# Mutating a minibinder against shikimate kinase

The target is shikimate kinase from Nitrospinota.

Target sequence: MNIVLMGYRGTGKSVVGKILSKQLKRPLFSIDRMIMEDAGCDISDIVEQCGWPRFREMEADVVSRVAVRDGCIIDCGGGVVLNPDNVELLKRNGKVVLLDASLEVILERLQRGRDRPPLTEGLSFEEEQKKVYEERAPLYSAVADMVCDTSRARPGQTVQQIIERMHNYGWI

Starting binder: HSIREEIQELLEIVWAILRATRAEKRITKAKYRIARADGNKQEEAREYLQEMNSLDDLEDDLLIVESILQN

Backbone model:
């Protein structure tokens, strides 16, 4: 059975995935990293050169390759949830753990934990993140088998919560 | 030195390495963009992309160490 991590950037998903992989001794697959490896370029370049539809095709192809595995940790990019076929494949042999946080915490972490200063006014960046957050929150809520609020937890605390709850449910 | 003082010293080292890692990511990203824009440097751009992934891994590992030291 796979552990499928979903959530916005700024929720600590990659670090949580890495700790889970080490503690559970399970391989970790990053969907976005696999897409970039297949394309030989950064995701923003794929979108600029080939458009969002092509990127979503590449994303779905990677999902189909990892979803058939067993005993893995799968770190999903933010757009994986937009395609119900991706969700169906991932849930066949996996449990979806949503790493959640308040929009305010997400924005604070994106500004603090990234070397990406605003290219334009901070309002346009914040408004874009708010729009994405509001559009995707119902999708995440509908697909999650477990929700972990990361707003007031360090990554190790989040991992311990996930492991304990998965044990209690008999999923690991 | 007490164990608390030793842990704090290690945290300060981790934070310094985190700052350096983040700075190197910015430099590597800039090199990637320059090589990407030059049609004759696509293999160099691919190498910089791989280096950015390795720096992401290092940053994640440092954040794991930080989390352990703060418990």
């Amino acid at each position: 059975m796979n552990i499928v991590l979903m959530g916005y950037r700024g929720t600590g998903k990659s670090v949580v995935g890495k700790i889970l992989s080490k503690q559970l001794k399970r391989p970790l697959f990053s969907i976005d990293r696999m897409i970039m490896e297949d394309a030989g370029c950064d995701i923003s370049d794929i979108v600029e050169q080939c458009g969002w539809p092509r990127f979503r095709e590449m994303e779905a192809d990677v999902v189909s390759r990892v979803a058939v595995r067993d005993g893995c940790i799968i770190d999903c990019g933010g757009g994986v949830v937009l395609n119900p076929d991706n969700v169906e494949l991932l849930k066949r042999n996996g449990k979806v753990v949503l790493l959640d946080a308040s929009l305010e915490v997400i924005l604070e972490r994106l500004q603090r934990g990234r070397d990406r200063p605003p290219l334009t006014e901070g309002l346009s960046f914040e408004e874009e993140q708010k729009k994405v957050y509001e559009e995707r929150a119902p999708l995440y809520s509908a697909v999650a088998d477990m929700v972990c609020d990361t707003s007031r937890a360090r990554p190790g605390q989040t991992v311990q919560q996930i492991i304990e709850r998965m044990h209690n449910y008999g999923w690991i | 030195h007490s164990i608390r003082e030793e842990i704090q010293e290690l945290l300060e080292i981790v934070w310094a390495i985190l700052r350096a890692t983040r700075a190197e990511k910015r430099i590597t990203k800039a090199k990637y963009r320059i090589a990407r824009a030059d049609g004759n440097k696509q293999e160099e751009a691919r190498e910089y992309l791989q280096e950015m992934n390795s720096l992401d891994d290092l940053e994640d590992d440092l954040l794991i160490v930080e989390s352990i030291l703060q418990n």

All structures and outcomes here are computed predictions, untested by experiment.

## R26H

Problem: How does R26H, in binder helix 1, compare with the starting design, our first incumbent?

Solution: The two score about level, so the incumbent stays. Arginine packs and forms a salt bridge with target D115, while histidine finds no lasting contact. That bridge appears dispensable.

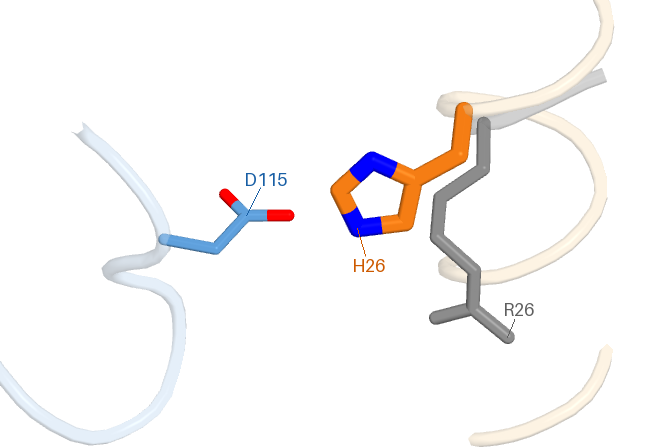
R26H beside target D115, with the old side chain gray, the new one orange and target residues blue. Each close-up shows one of several predicted models, with close polar atoms joined by dashes; the text goes by what most predictions agree on, which may be fewer bonds.

## Y32D

Problem: What follows when Y32D puts an acid in helix 1?

Solution: The mutant scores far below the incumbent and is discarded. Tyrosine packs against target D42 and D45, hydrogen-bonding to D42's backbone and to D45. The mutant cannot be placed reliably on the target, plausibly because aspartate loses these contacts and repels both acids.

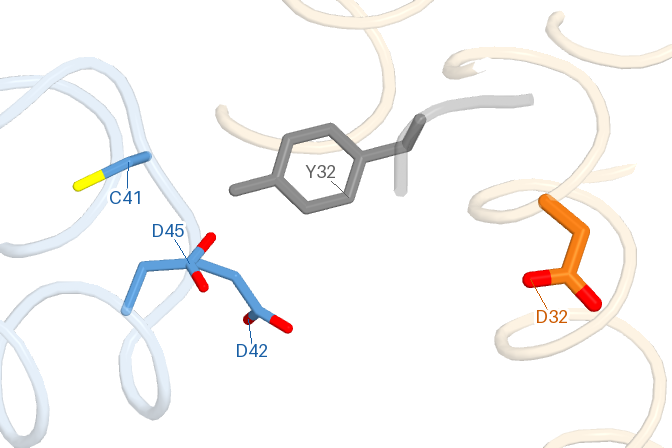
Y32D, overlaid on the earlier design's pose, with target C41, D42 and D45.

## S67D

Problem: How does S67D, in binder helix 2, fare?

Solution: It is a far better predicted binder and becomes the incumbent. Aspartate keeps serine's hydrogen bond to the backbone of target G156 and adds packing against P155. Its negative charge may also suit nearby target R154.

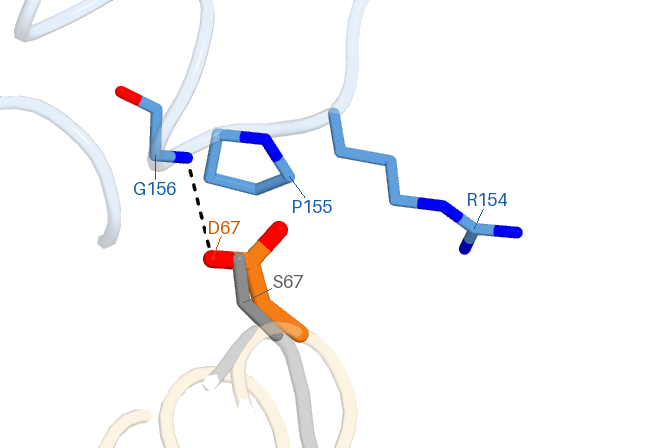
S67D with target R154, P155 and G156.

## Q70W

Problem: What does the bulk of Q70W do at the end of helix 2?

Solution: The score hardly moves, and Q70 stays. Glutamine hydrogen-bonds to target R154 and rests against it; tryptophan keeps only the packing, with no evident benefit from its size.

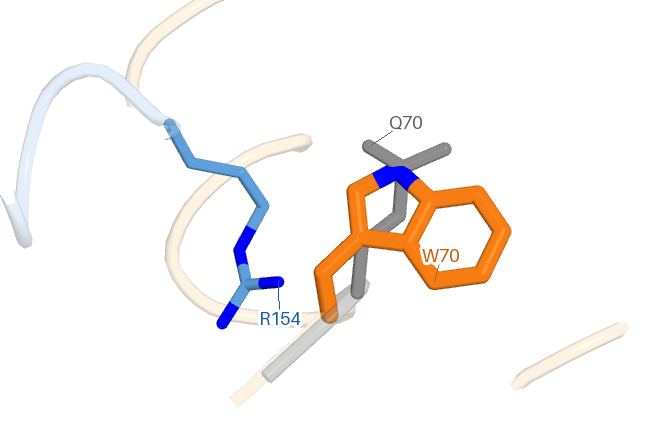
Q70W with target R154.

## R36F

Problem: What happens when R36F swaps a charge for a ring in helix 1?

Solution: The mutant ties with the incumbent, which stays. Arginine packs against target C41 and D45, with a salt bridge to D45 and a hydrogen bond to Q49. Phenylalanine simply packs against all three. New contacts from binder Y32, L49 and Q70 may offset the lost polar bonds.

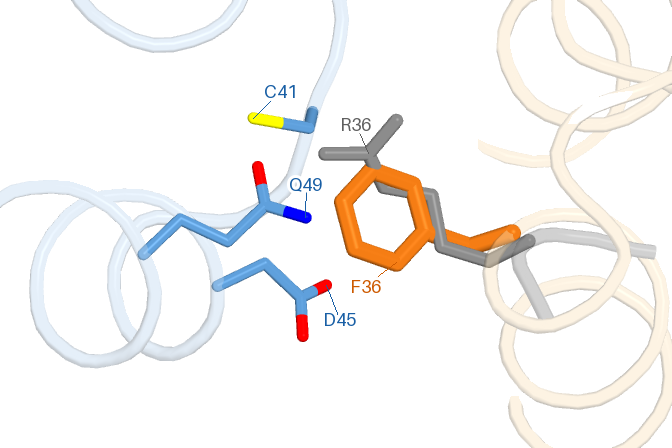
R36F with target C41, D45 and Q49.

## L49V

Problem: How does L49V, a shorter side chain in helix 2, compare?

Solution: It is a poorer predicted binder, so leucine stays. Packing shifts from target C41 and D42 to M36 and C41. Binder Y32 gains contact with target C41, but binder R36 and Q70 lose some packing. Leucine's reach probably fills this site better.

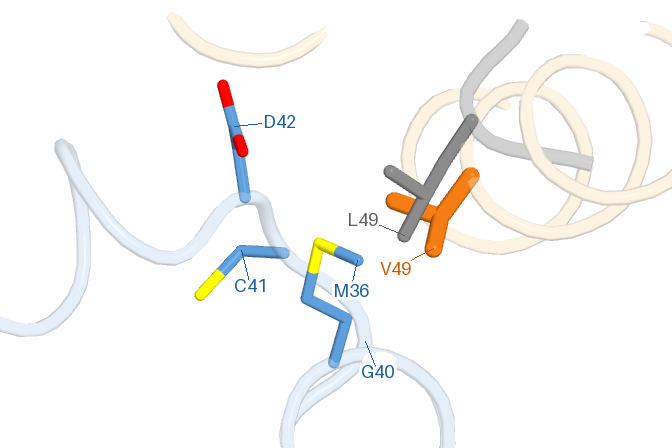
L49V with target M36, G40, C41 and D42.

## D61N

Problem: What comes of removing a helix 2 charge with D61N?

Solution: The mutant scores above the incumbent and replaces it. Aspartate forms a salt bridge with target K18, whereas asparagine only grazes K18 and K22. Binder D60 now bridges to K18, while binder D57 loses a backbone hydrogen bond to it and I64 stops packing against it. Thinning the binder's acid cluster may allow a better pairing with this lysine.

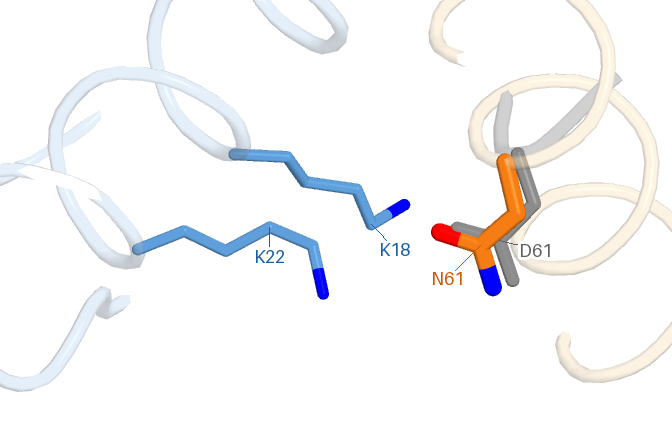
D61N with target K18 and K22.

## R22Q

Problem: What does neutralizing helix 1's R22 with R22Q do?

Solution: The score is essentially unchanged, and R22 stays. Arginine lies near the like-charged target R112, and glutamine makes no persistent contact. Any repulsion here seems to cost little.

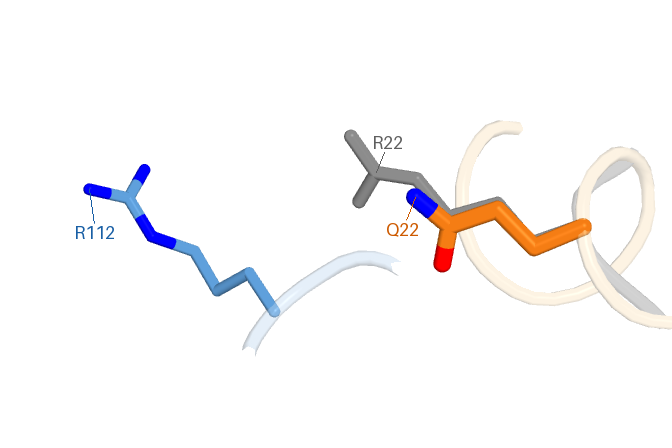
R22Q with target R112.

## N53F

Problem: How does N53F, an aromatic ring in helix 2, perform?

Solution: This better predicted binder takes over as incumbent. Both residues pack against target R33 and share a backbone hydrogen bond with it. Phenylalanine also reaches target M36 and E37, and binder L49 gains packing against target G40. Broader nonpolar contact likely explains the gain.

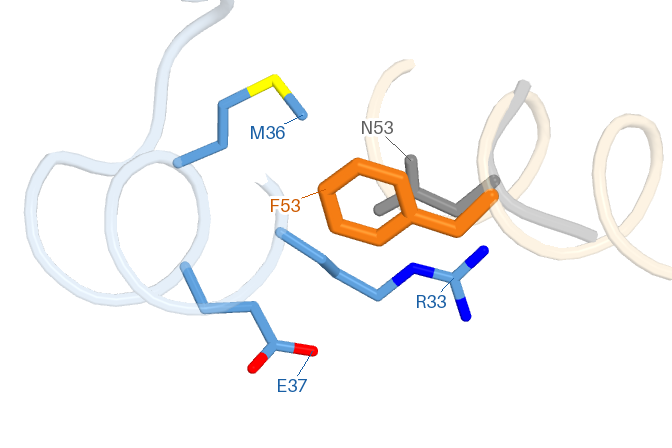
N53F with target R33, M36 and E37.

## N71E

Problem: What does N71E do at the binder's C-terminus?

Solution: It scores much the same, so N71 stays. Asparagine hydrogen-bonds to target R154, but glutamate merely brushes it. An opposite charge nearby does not guarantee a salt bridge.

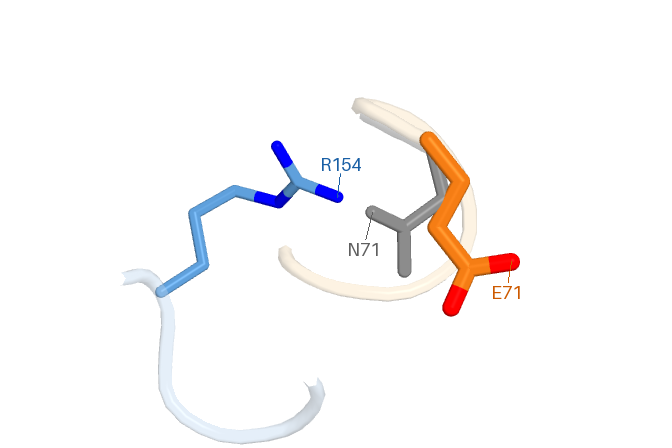
N71E with target R154.

## F53M

Problem: How does the flexible side chain of F53M compare with the ring?

Solution: The mutant is on a par with the incumbent, which keeps F53. Methionine preserves the backbone hydrogen bond and the packing against target R33, M36 and E37. Hydrophobic bulk seems to matter more than aromaticity.

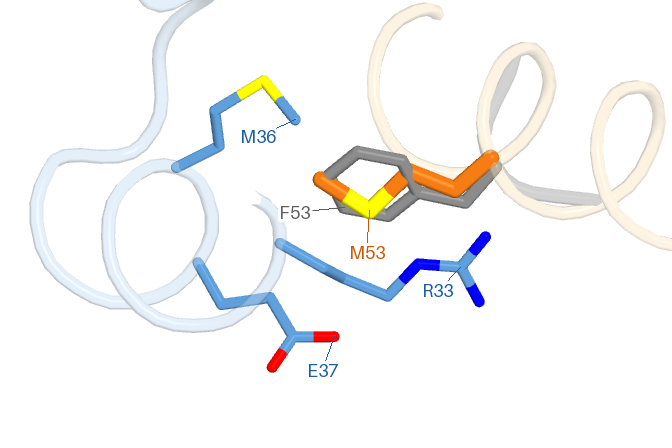
F53M with target R33, M36 and E37.

## I64R

Problem: What results when I64R adds a positive charge to helix 2?

Solution: A far poorer predicted binder results, and I64 stays. Arginine still packs against target I19, as isoleucine does, but brings its charge close to target K22. Binder D60 also loses its bridge to target K18. Repulsion at a hydrophobic contact is a likely cause.

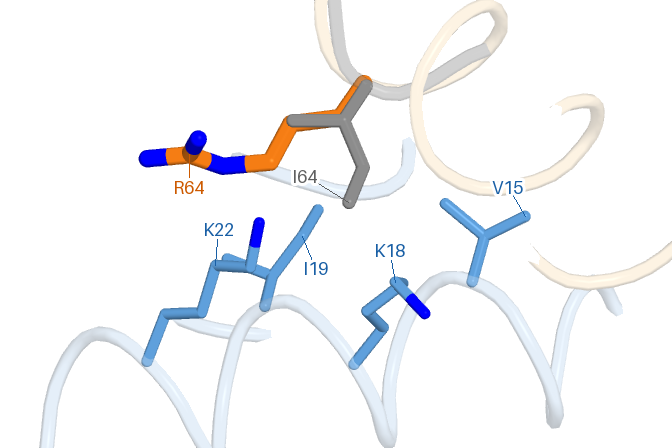
I64R with target V15, K18, I19 and K22.

## R36Q

Problem: How does R36Q, polar but neutral, fare in helix 1?

Solution: It scores about even, leaving the incumbent in place. Arginine's packing, salt bridge and hydrogen bond give way to faint contact with target C41, D45 and Q49. Together with R36F, this suggests a tolerant position.

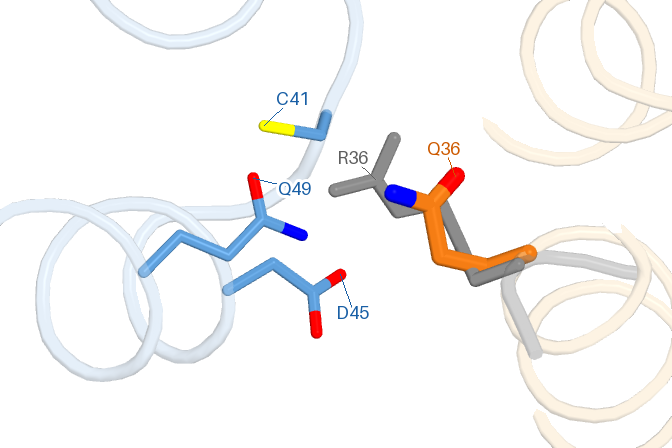
R36Q with target C41, D45 and Q49.

## I64T

Problem: What about I64T, a small polar residue in helix 2?

Solution: The mutant scores below the incumbent and is dropped. Threonine retains packing against target I19, and binder R26 regains its bridge to target D115, but binder D60 again loses its bridge to target K18. Since a neutral replacement also suffers, isoleucine's nonpolar bulk probably matters.

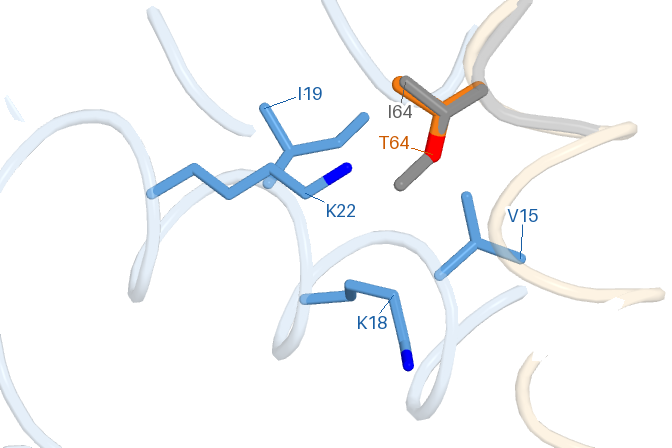
I64T with target V15, K18, I19 and K22.

## F53R

Problem: What does a long, charged side chain do in F53R?

Solution: It makes a poorer predicted binder, so F53 stays. Arginine keeps the backbone hydrogen bond and packing against target R33 and M36, and gains a salt bridge with target D42. However, it loses target E37 and sits near R33's positive charge, while binder L49 loses target G40. These costs apparently outweigh the bridge.

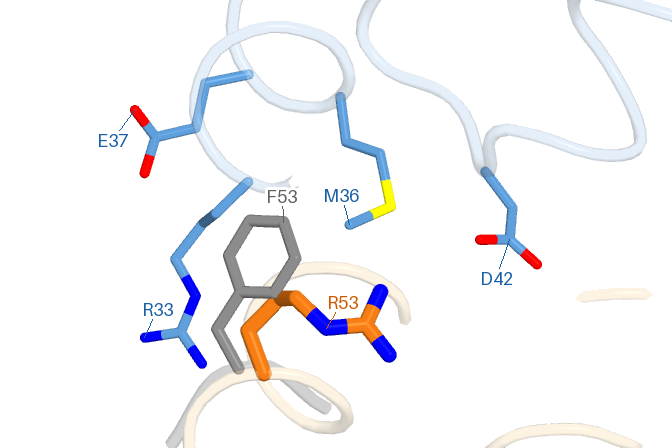
F53R with target R33, M36, E37 and D42.

## The final design

The best design carries N53F/D61N/S67D and scores far above the start, with a confidently predicted interface.

Final binder: HSIREEIQELLEIVWAILRATRAEKRITKAKYRIARADGNKQEEAREYLQEMFSLDDLEDNLLIVEDILQN

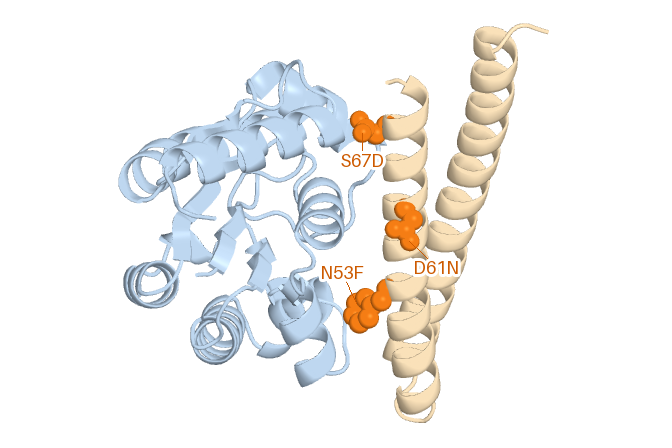
The final complex, with the target pale blue, the binder pale orange and side chains that differ from the start as orange spheres.

## What this target wants

The predictions favor tyrosine at binder position 32, packing and hydrogen-bonding with target D42 and D45. They favor hydrophobic bulk at three binder positions: leucine at 49 against target M36, G40 and C41; phenylalanine or methionine at 53 against target R33, M36 and E37; and isoleucine at 64 against target I19.

Aspartate is favored at binder position 67, where in the final model it contacts target P155 and G156 and forms a salt bridge with R154. Neutral asparagine is preferred at 61. Binder D57 and D60 pair with target K18, and binder L63 packs against target V15, though none of these three was mutated.

Binder positions 22, 26, 36, 70 and 71 tolerate the mutations tried. The predictions argue against aspartate at 32, arginine at 53 or 64, and shrinking to valine at 49 or threonine at 64.